# Mutations in a minibinder against a Kordiimonas lipolytica glycosyl hydrolase

A phenylalanine on one of the target's helices sat in the middle of this site, ringed by hydrophobic side chains from a 79-residue minibinder. The target was a glycosyl hydrolase family 18 protein from Kordiimonas lipolytica, possibly a single domain of it.

Target sequence: MKGTDMLETDKPKWPENAMVGYIDIQATGSMKAITASQIQAYNVIIVAFTDPDGTLDAALWATVEPILKNAAPGTLKLLSYGGAGASAAPSPLTAVNLVNTAKTLRLHGIDLDIEDNKITTANYNLFATTLKKLGQ

Starting binder: MRRTLTIIIRERDSSVWTVRRYPATLRDLPGGRVELNFELDDGFIVHIRMPAEVFERAVEAMRREAASGEDTVVELEED

Predicted starting complex, target first:
């Protein structure tokens, strides 16, 4: 089975009217308080954030996975790199790790929250390197 | 507002260029930010949020790099 079998019917698309919810995996108390009714209000859920190398601790994933299972059918689930401590685009290796982590966890995609106001080699490399690596 | 564009990756290996195209959407967000969304060939979603000025400067930098003869260049083409 190849990814093409999922293109037309099984592959969720970014919704036209996105209702995006963020889960902060470091805020354990807030995560435990999330109800199924609350999570079902969103059609896109972003899990924030990976470690700086683009990976996610298995113990943290174990706490968030039950919350995601309560999401409505067809809700997109993305893994995010970014936040206050990550002001630049990820390195090529970090971008590869981010994608691989998201795919291993069977998530639908990645989110990059770029706060850096500099046009740097890192930001430029985001588009070139990430697309090249993800297209392989 | 929502716009469509194409992300183009040109890659040169020796004397051969390959070109890949990814349809994308670009939306304005509150606070002077933009949202860029596209899918890879297998449908994997790439969602990127940034200040609009960062996006505009990144496009300018990509155009300069494309003109400089690099082996891998990224371009954006408005539809």
């Amino acid at each position: 089975m190849k990814g093409t079998d999922m293109l037309e019917t099984d592959k969720p698309k970014w919704p036209e009217n996105a209702m995006v919810g963020y889960i902060d995996i470091q805020a354990t108390g807030s995560m435990k308080a999330i109800t199924a009714s609350q999570i079902q209000a969103y059609n896109v859920i972003i899990v924030a954030f990976t470690d700086p190398d683009g990976t996610l601790d298995a113990a943290l994933w174990a706490t968030v996975e039950p919350i995601l299972k309560n999401a409505a059918p067809g809700t997109l689930k993305l893994l995010s790199y970014g936040g206050a401590g990550a002001s630049a685009a990820p390195s090529p290796l970090t971008a590869v790790n981010l994608v691989n982590t998201a795919k291993t966890l069977r998530l639908h995609g990645i989110d990059l929250d770029i706060e850096d106001n500099k046009i740097t080699t890192a930001n430029y490399n985001l588009f070139a390197t990430t697309l090249k690596k993800l297209g392989q | 507002m929502r716009r469509t564009l194409t992300i183009i990756i040109r890659e040169r290996d020796s004397s051969v260029w390959t070109v890949r195209r990814y349809p994308a959407t670009l939306r304005d967000l509150p606070g002077g930010r933009v949202e860029l969304n596209f899918e890879l060939d297998d449908g994997f979603i790439v969602h990127i949020r940034m200040p609009a000025e960062v996006f505009e400067r990144a496009v300018e930098a990509m155009r300069r790099e494309a003109a400089s003869g690099e082996d891998t260049v990224v371009e954006l083409e408005e539809d």

Every structure here was predicted, and every verdict on binding was computed from those structures rather than measured.

At the start, the binder's fourth strand paired with the target's backbone from His108 to Ile114. Its third strand passed the target's Trp14, and its helix lay against the target's Tyr124 and that central Phe127. A script chose the mutations, always in the binder, and each variant was compared with the baseline, the best design up to that point.

1. The first variant changed glutamate 35 to lysine, leucine 40 to phenylalanine, aspartate 42 to threonine and arginine 49 to tyrosine. Modelled with the target, it was seemingly a far weaker binder. On the fourth strand, Arg49 had hydrogen-bonded to the target's Tyr22 and formed a salt bridge with its Asp111; tyrosine kept only the backbone pairing. That polar patch may suit a bulky neutral ring poorly, although Thr42 also lost bonds to the target's Lys11 and Lys103.

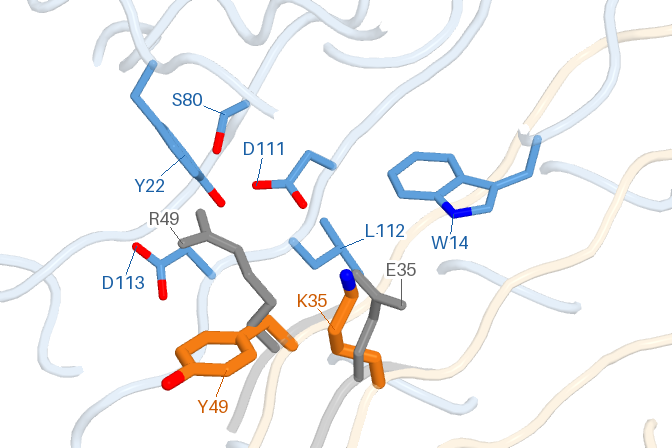
Arginine 49 to tyrosine and glutamate 35 to lysine, old side chains gray and new ones orange, with the target's Trp14, Tyr22 and Asp111 in blue. The close-ups each come from a single predicted structure, whose polar contacts are dashed; only those that persist from model to model count as bonds in the text.

2. Next came arginine 33 to asparagine, alanine 61 to tryptophan and methionine 62 to phenylalanine; the binder was predicted to bind about as before. Both new rings on the helix reached the target's Ala128, while position 33 gave up its salt bridge to the target's Asp113. Gains and losses may have cancelled.

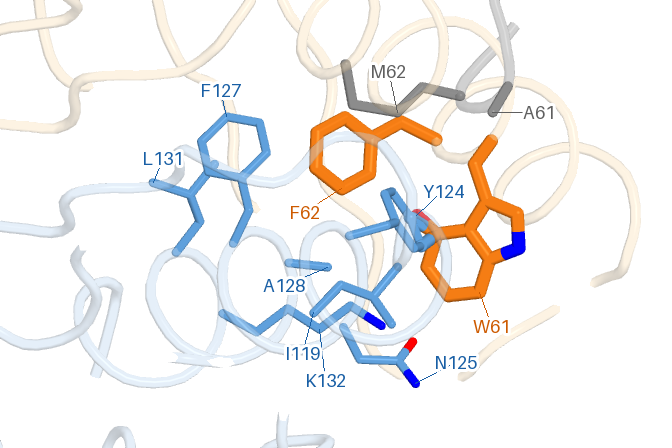
Methionine 62 to phenylalanine and alanine 61 to tryptophan, with the target's Tyr124, Phe127, Ala128 and Leu131.

3. This variant took proline 23 to aspartate, leucine 36 to isoleucine, asparagine 37 to threonine and alanine 52 to glutamate. In silico, its affinity was on par with the baseline. On the third strand, the similarly sized replacements at 36 and 37 still met the target's Phe127 and Trp14, and neither new acid found a lasting partner.

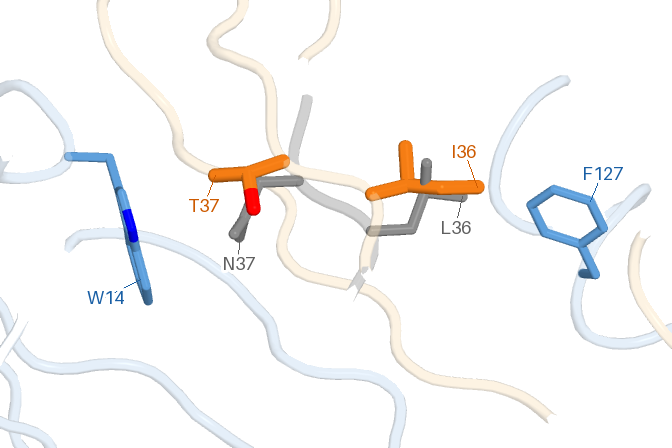
Asparagine 37 to threonine and leucine 36 to isoleucine, with the target's Trp14 and Phe127.

4. Changing arginine 57 to valine, arginine 63 to phenylalanine and glutamate 65 to glycine decreased the predicted affinity. The contacts did not explain it: Val57 still rested on the target's Ile119, and the other two positions had no steady partner. All three lay in the binder's helix, which glycine and valine may have destabilized.

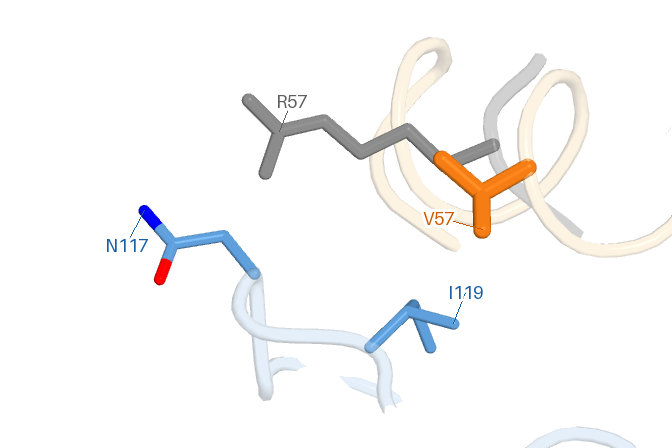
Arginine 57 to valine, with the target's Asn117 and Ile119.

5. With leucine 36 to tryptophan, leucine 40 to isoleucine, isoleucine 48 to proline and glutamate 65 to glutamine, the binder was expected to grip the target worse. Ile48 had nestled against the target's Leu112 and Phe127, whereas proline only grazed Leu112. Proline also fits poorly within a strand, making it a likely culprit; positions 36 and 40 kept their partners.

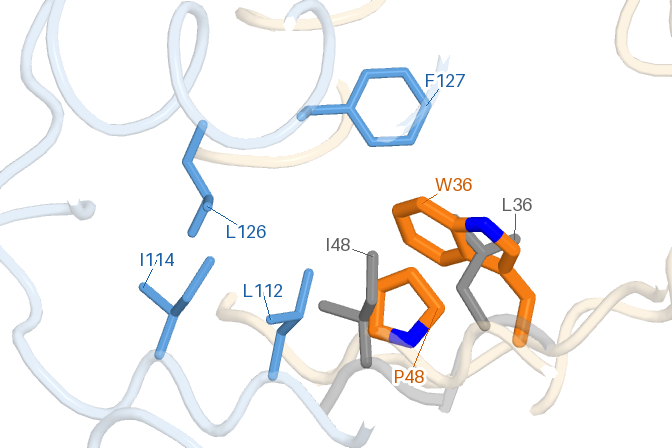
Isoleucine 48 to proline and leucine 36 to tryptophan, with the target's Leu112 and Phe127.

6. The variant with arginine 2 to lysine, asparagine 37 to alanine and glutamate 65 to isoleucine was, as modelled, seemingly a weaker binder. Alanine lost the contact with the target's Trp14 that asparagine and threonine had both made, perhaps for lack of reach. But Glu65 had again been replaced in a losing variant, so the cause stayed open.

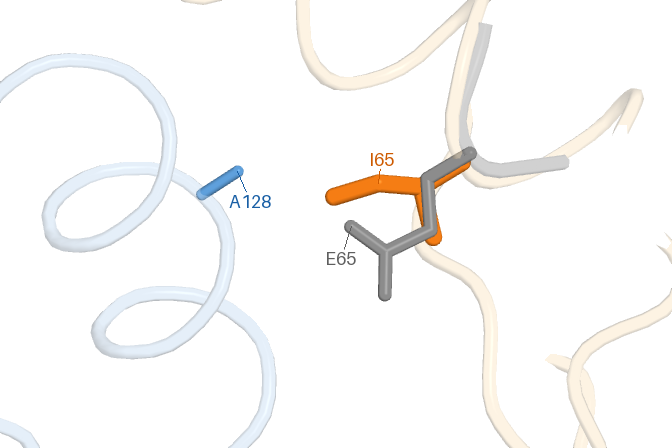
Glutamate 65 to isoleucine, with the target's Ala128 and the old binder laid onto the new pose.

7. After arginine 49 to histidine, arginine 57 to leucine and valine 74 to leucine, the binder was predicted to bind about as readily as before. Unlike tyrosine, His49 hydrogen-bonded to the target's Tyr22 and Asp111, suggesting that well-placed polar groups could stand in for a salt bridge. Position 57 traded the target's Ile119 for its Tyr124.

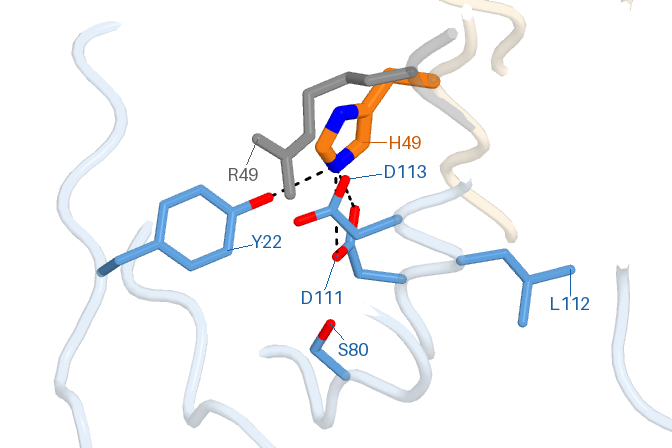
Arginine 49 to histidine, with the target's Tyr22, Asp111 and Asp113.

8. Here the mutations were glutamate 39 to proline, leucine 40 to alanine, histidine 47 to phenylalanine and glutamate 65 to arginine. Computed affinity fell far below the baseline. Phenylalanine could not reproduce the hydrogen bond from His47 to the target's Asp111, and it also lost contact with the target's Trp14 and the backbone bond to its Leu112. Pro39 removed a salt bridge to the target's Lys13 and may have distorted the third strand.

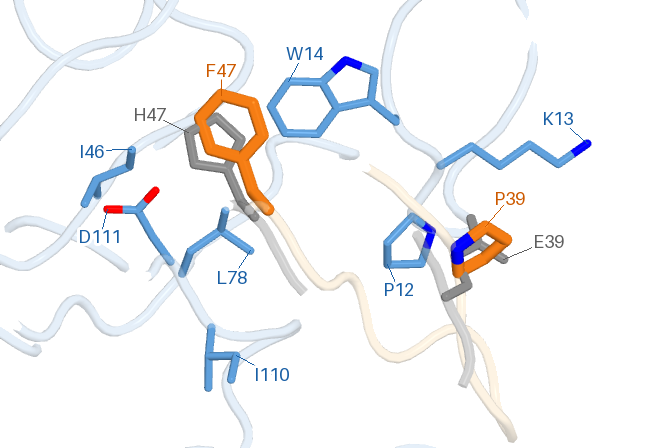
Histidine 47 to phenylalanine and glutamate 39 to proline, with the target's Lys13, Trp14 and Asp111.

9. Changing asparagine 37 to leucine, isoleucine 48 to phenylalanine and valine 74 to isoleucine left the predicted affinity essentially unchanged. Phe48 held on to the target's Leu112 and Phe127 and added its Ile114. Leu37 stayed against the target's Trp14, and Ile74 reached its Ala128. The extra hydrophobic bulk apparently fitted without paying off.

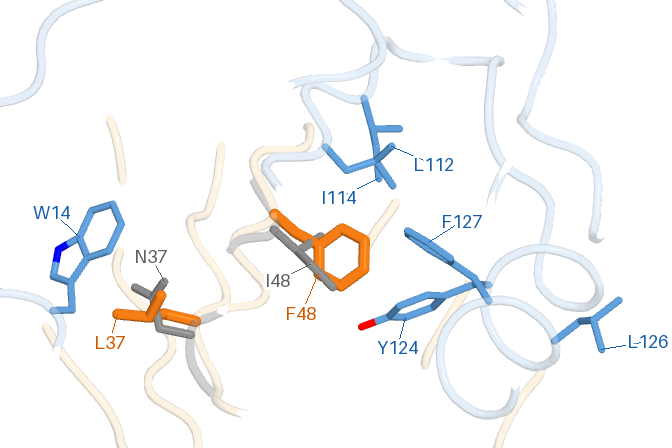
Isoleucine 48 to phenylalanine and asparagine 37 to leucine, with the target's Trp14, Leu112, Ile114 and Phe127.

10. With tyrosine 22 to histidine, isoleucine 45 to valine and alanine 66 to serine, the modelled grip was about the same. Valine, like isoleucine, is branched and comfortable in a strand. It preserved both the contacts with the target's Leu76 and Leu78 and the backbone bonds to its His108 and Ile110. The other two positions hardly engaged the target.

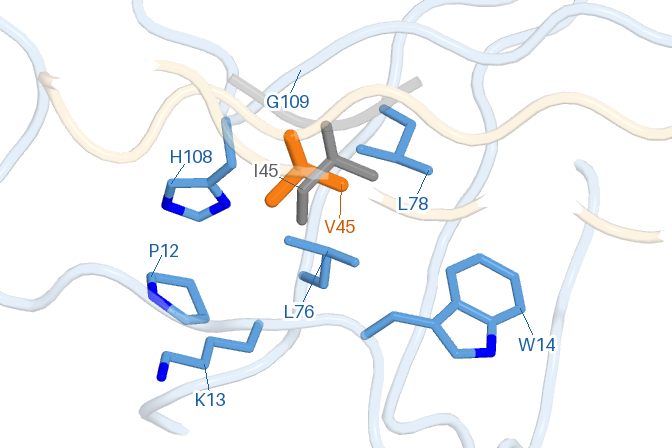
Isoleucine 45 to valine, with the target's Leu76, Leu78 and His108.

11. The next variant changed glutamate 11 to isoleucine, valine 46 to histidine, methionine 62 to leucine and valine 74 to glycine. In the modelled complex it appeared a far weaker binder. His46 put a larger, polar ring against the target's hydrophobic Ile110, plausibly a poor match. Position 62 also shifted from the target's Phe127 to its Tyr124, and glycine may have loosened the binder's fifth strand.

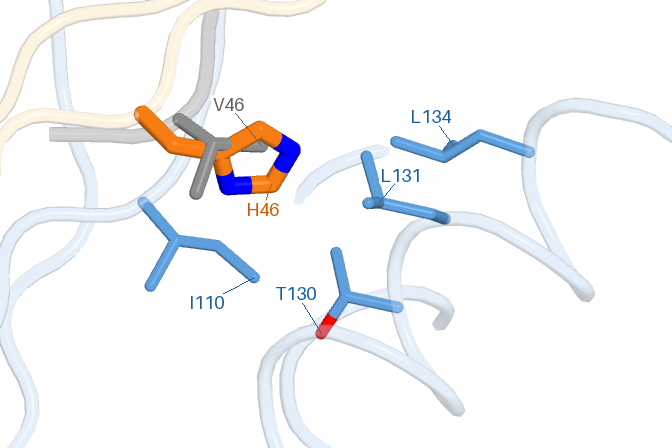
Valine 46 to histidine, with the target's Ile110, Thr130 and Leu134.

12. Then came arginine 20 to lysine, leucine 40 to alanine and alanine 61 to arginine; the binder was now predicted to bind more readily. On the second strand, Lys20 hydrogen-bonded to the backbone of the target's Gly135, which arginine had only brushed. Ala40 still touched the target's Leu134, and the binder's Phe38 and Phe44 joined it there, perhaps given room by the smaller side chain. Arg61 stayed on the target's Tyr124. No mutation could be credited alone, and all three entered the new baseline.

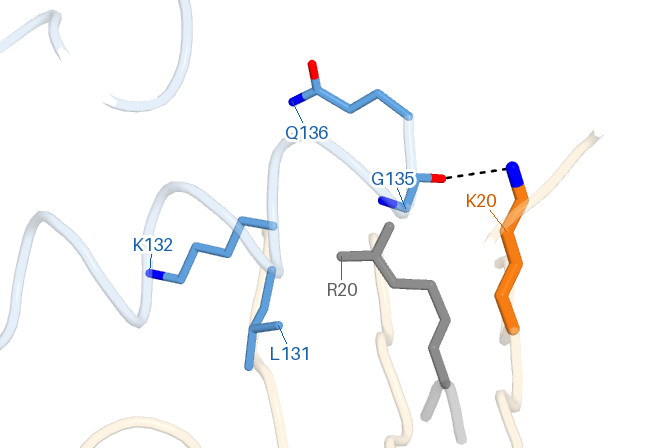
Arginine 20 to lysine, with the target's Gly135 and Gln136.

13. This variant took isoleucine 9 to alanine, tyrosine 22 to histidine, glutamate 39 to aspartate and glutamate 70 to serine. In silico, affinity declined from the new baseline. The binder's Tyr22 had been hydrogen-bonding to the backbone of the target's Leu134, and the shorter histidine did not. Asp39 lost the salt bridge to the target's Lys13, while Ala9 still met its Gly135. Shortening several side chains together probably loosened the fit.

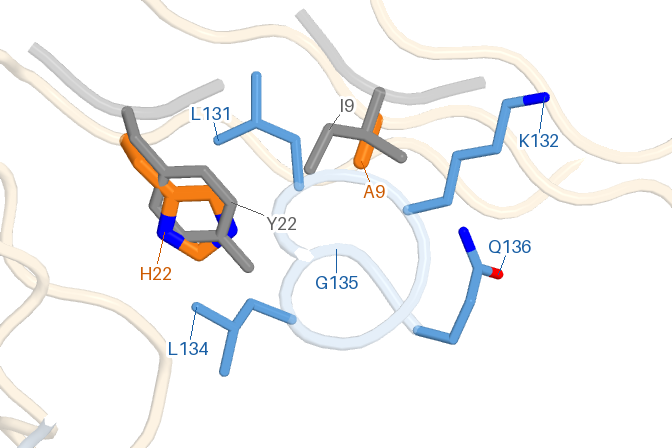
Isoleucine 9 to alanine and tyrosine 22 to histidine, with the target's Leu131, Leu134 and Gly135.

14. Changing isoleucine 7 to glutamate, aspartate 41 to glycine, phenylalanine 44 to tyrosine and glutamate 65 to aspartate sharply decreased the predicted affinity. Tyr44 lost phenylalanine's contacts with the target's Val99, Ala102 and Ile110, suggesting that this nonpolar pocket resisted a hydroxyl. In this baseline Glu65 had also bonded to the target's Tyr124 and Lys132, and aspartate reached neither. Glu7, meanwhile, placed a charge beside the target's Leu131.

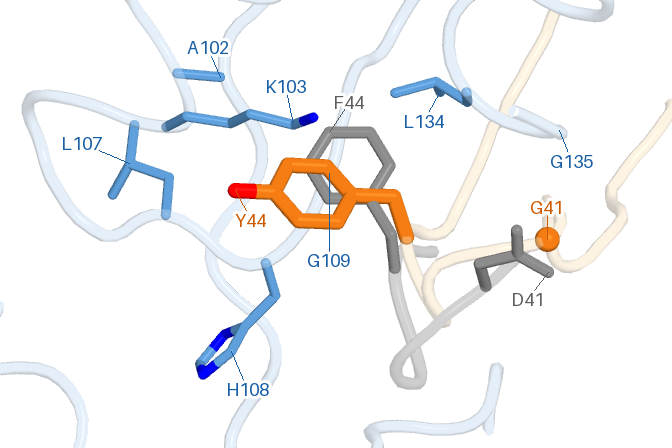
Phenylalanine 44 to tyrosine and aspartate 41 to glycine, with the target's Ala102, Lys103, His108 and Leu134.

15. With glutamate 35 to alanine, asparagine 37 to arginine and valine 73 to alanine, the binder was expected to grip about the same. Arginine lay against the target's Trp14 as asparagine had, and the other two positions stayed clear of the target. The binder's Glu65 lost its salt bridge to the target's Lys132 at no evident cost.

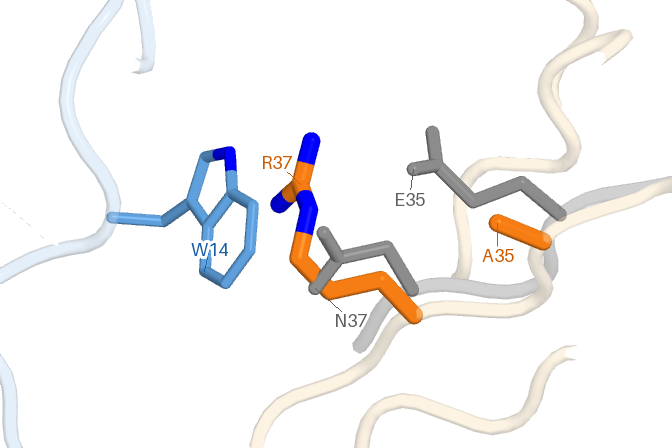
Asparagine 37 to arginine and glutamate 35 to alanine, with the target's Trp14.

16. The variant with asparagine 37 to arginine, valine 46 to alanine, alanine 58 to isoleucine and methionine 62 to leucine was, modelled with the target, seemingly a stronger binder. From the helix, Ile58 kept alanine's contacts with the target's Tyr124 and Phe127 and extended to its Ile119, while Leu62 met the same two rings. Arg37 remained on the target's Trp14, and Ala46 only skimmed its Ile110 and Leu134. Better filling around the rings was a plausible reason, though no variant isolated it. All four mutations were kept.

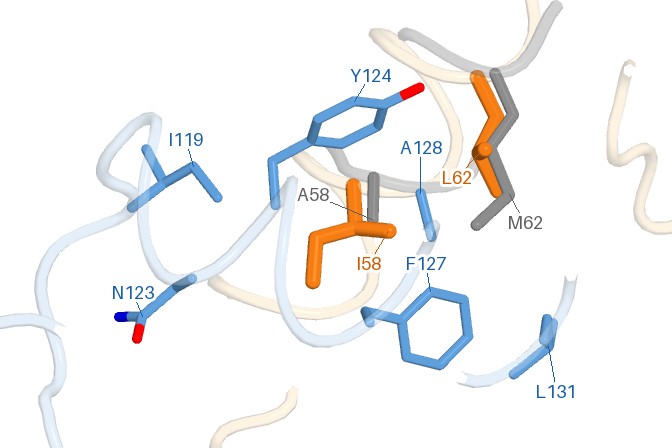
Methionine 62 to leucine and alanine 58 to isoleucine, with the target's Ile119, Tyr124 and Phe127.

The best design overall combined the mutations of variants 12 and 16. Its interface was modelled with confidence, and it was predicted to bind far better than the starting binder.

Final binder: MRRTLTIIIRERDSSVWTVKRYPATLRDLPGGRVELRFEADDGFIAHIRMPAEVFERIVERLRREAASGEDTVVELEED

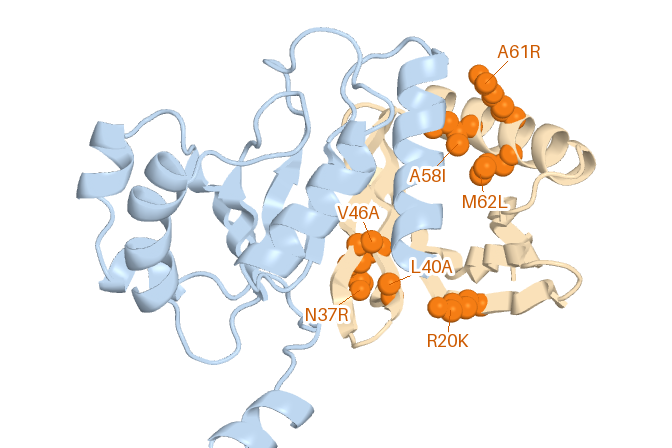
The whole final complex, with the target pale blue, the binder pale orange and the side chains that differ from the start as orange spheres.

So what did this target want? The predictions favored a binder whose fourth strand stayed paired with the target's backbone, with phenylalanine at 44, a branched hydrophobe at 45, a small nonpolar residue at 46 and a large one at 48. Near the target's Asp111 they favored hydrogen-bonding side chains: histidine at 47, and arginine or histidine at 49.

Around that strand, they favored aliphatic residues at 58 and 62 against the target's Tyr124 and Phe127, and something larger than alanine at 37 against its Trp14. Alanine at 40 and lysine at 20, by the target's Leu134 and Gly135, did well together with arginine at 61. Glutamate at 65 seemed worth keeping, since every variant that replaced it fared worse.

The predictions went against proline in the contacting strands, polar rings at 44 or 46, and replacements at 47 or 49 that gave up side-chain hydrogen bonds. Because the mutations always came in groups, each of these preferences remained an inference.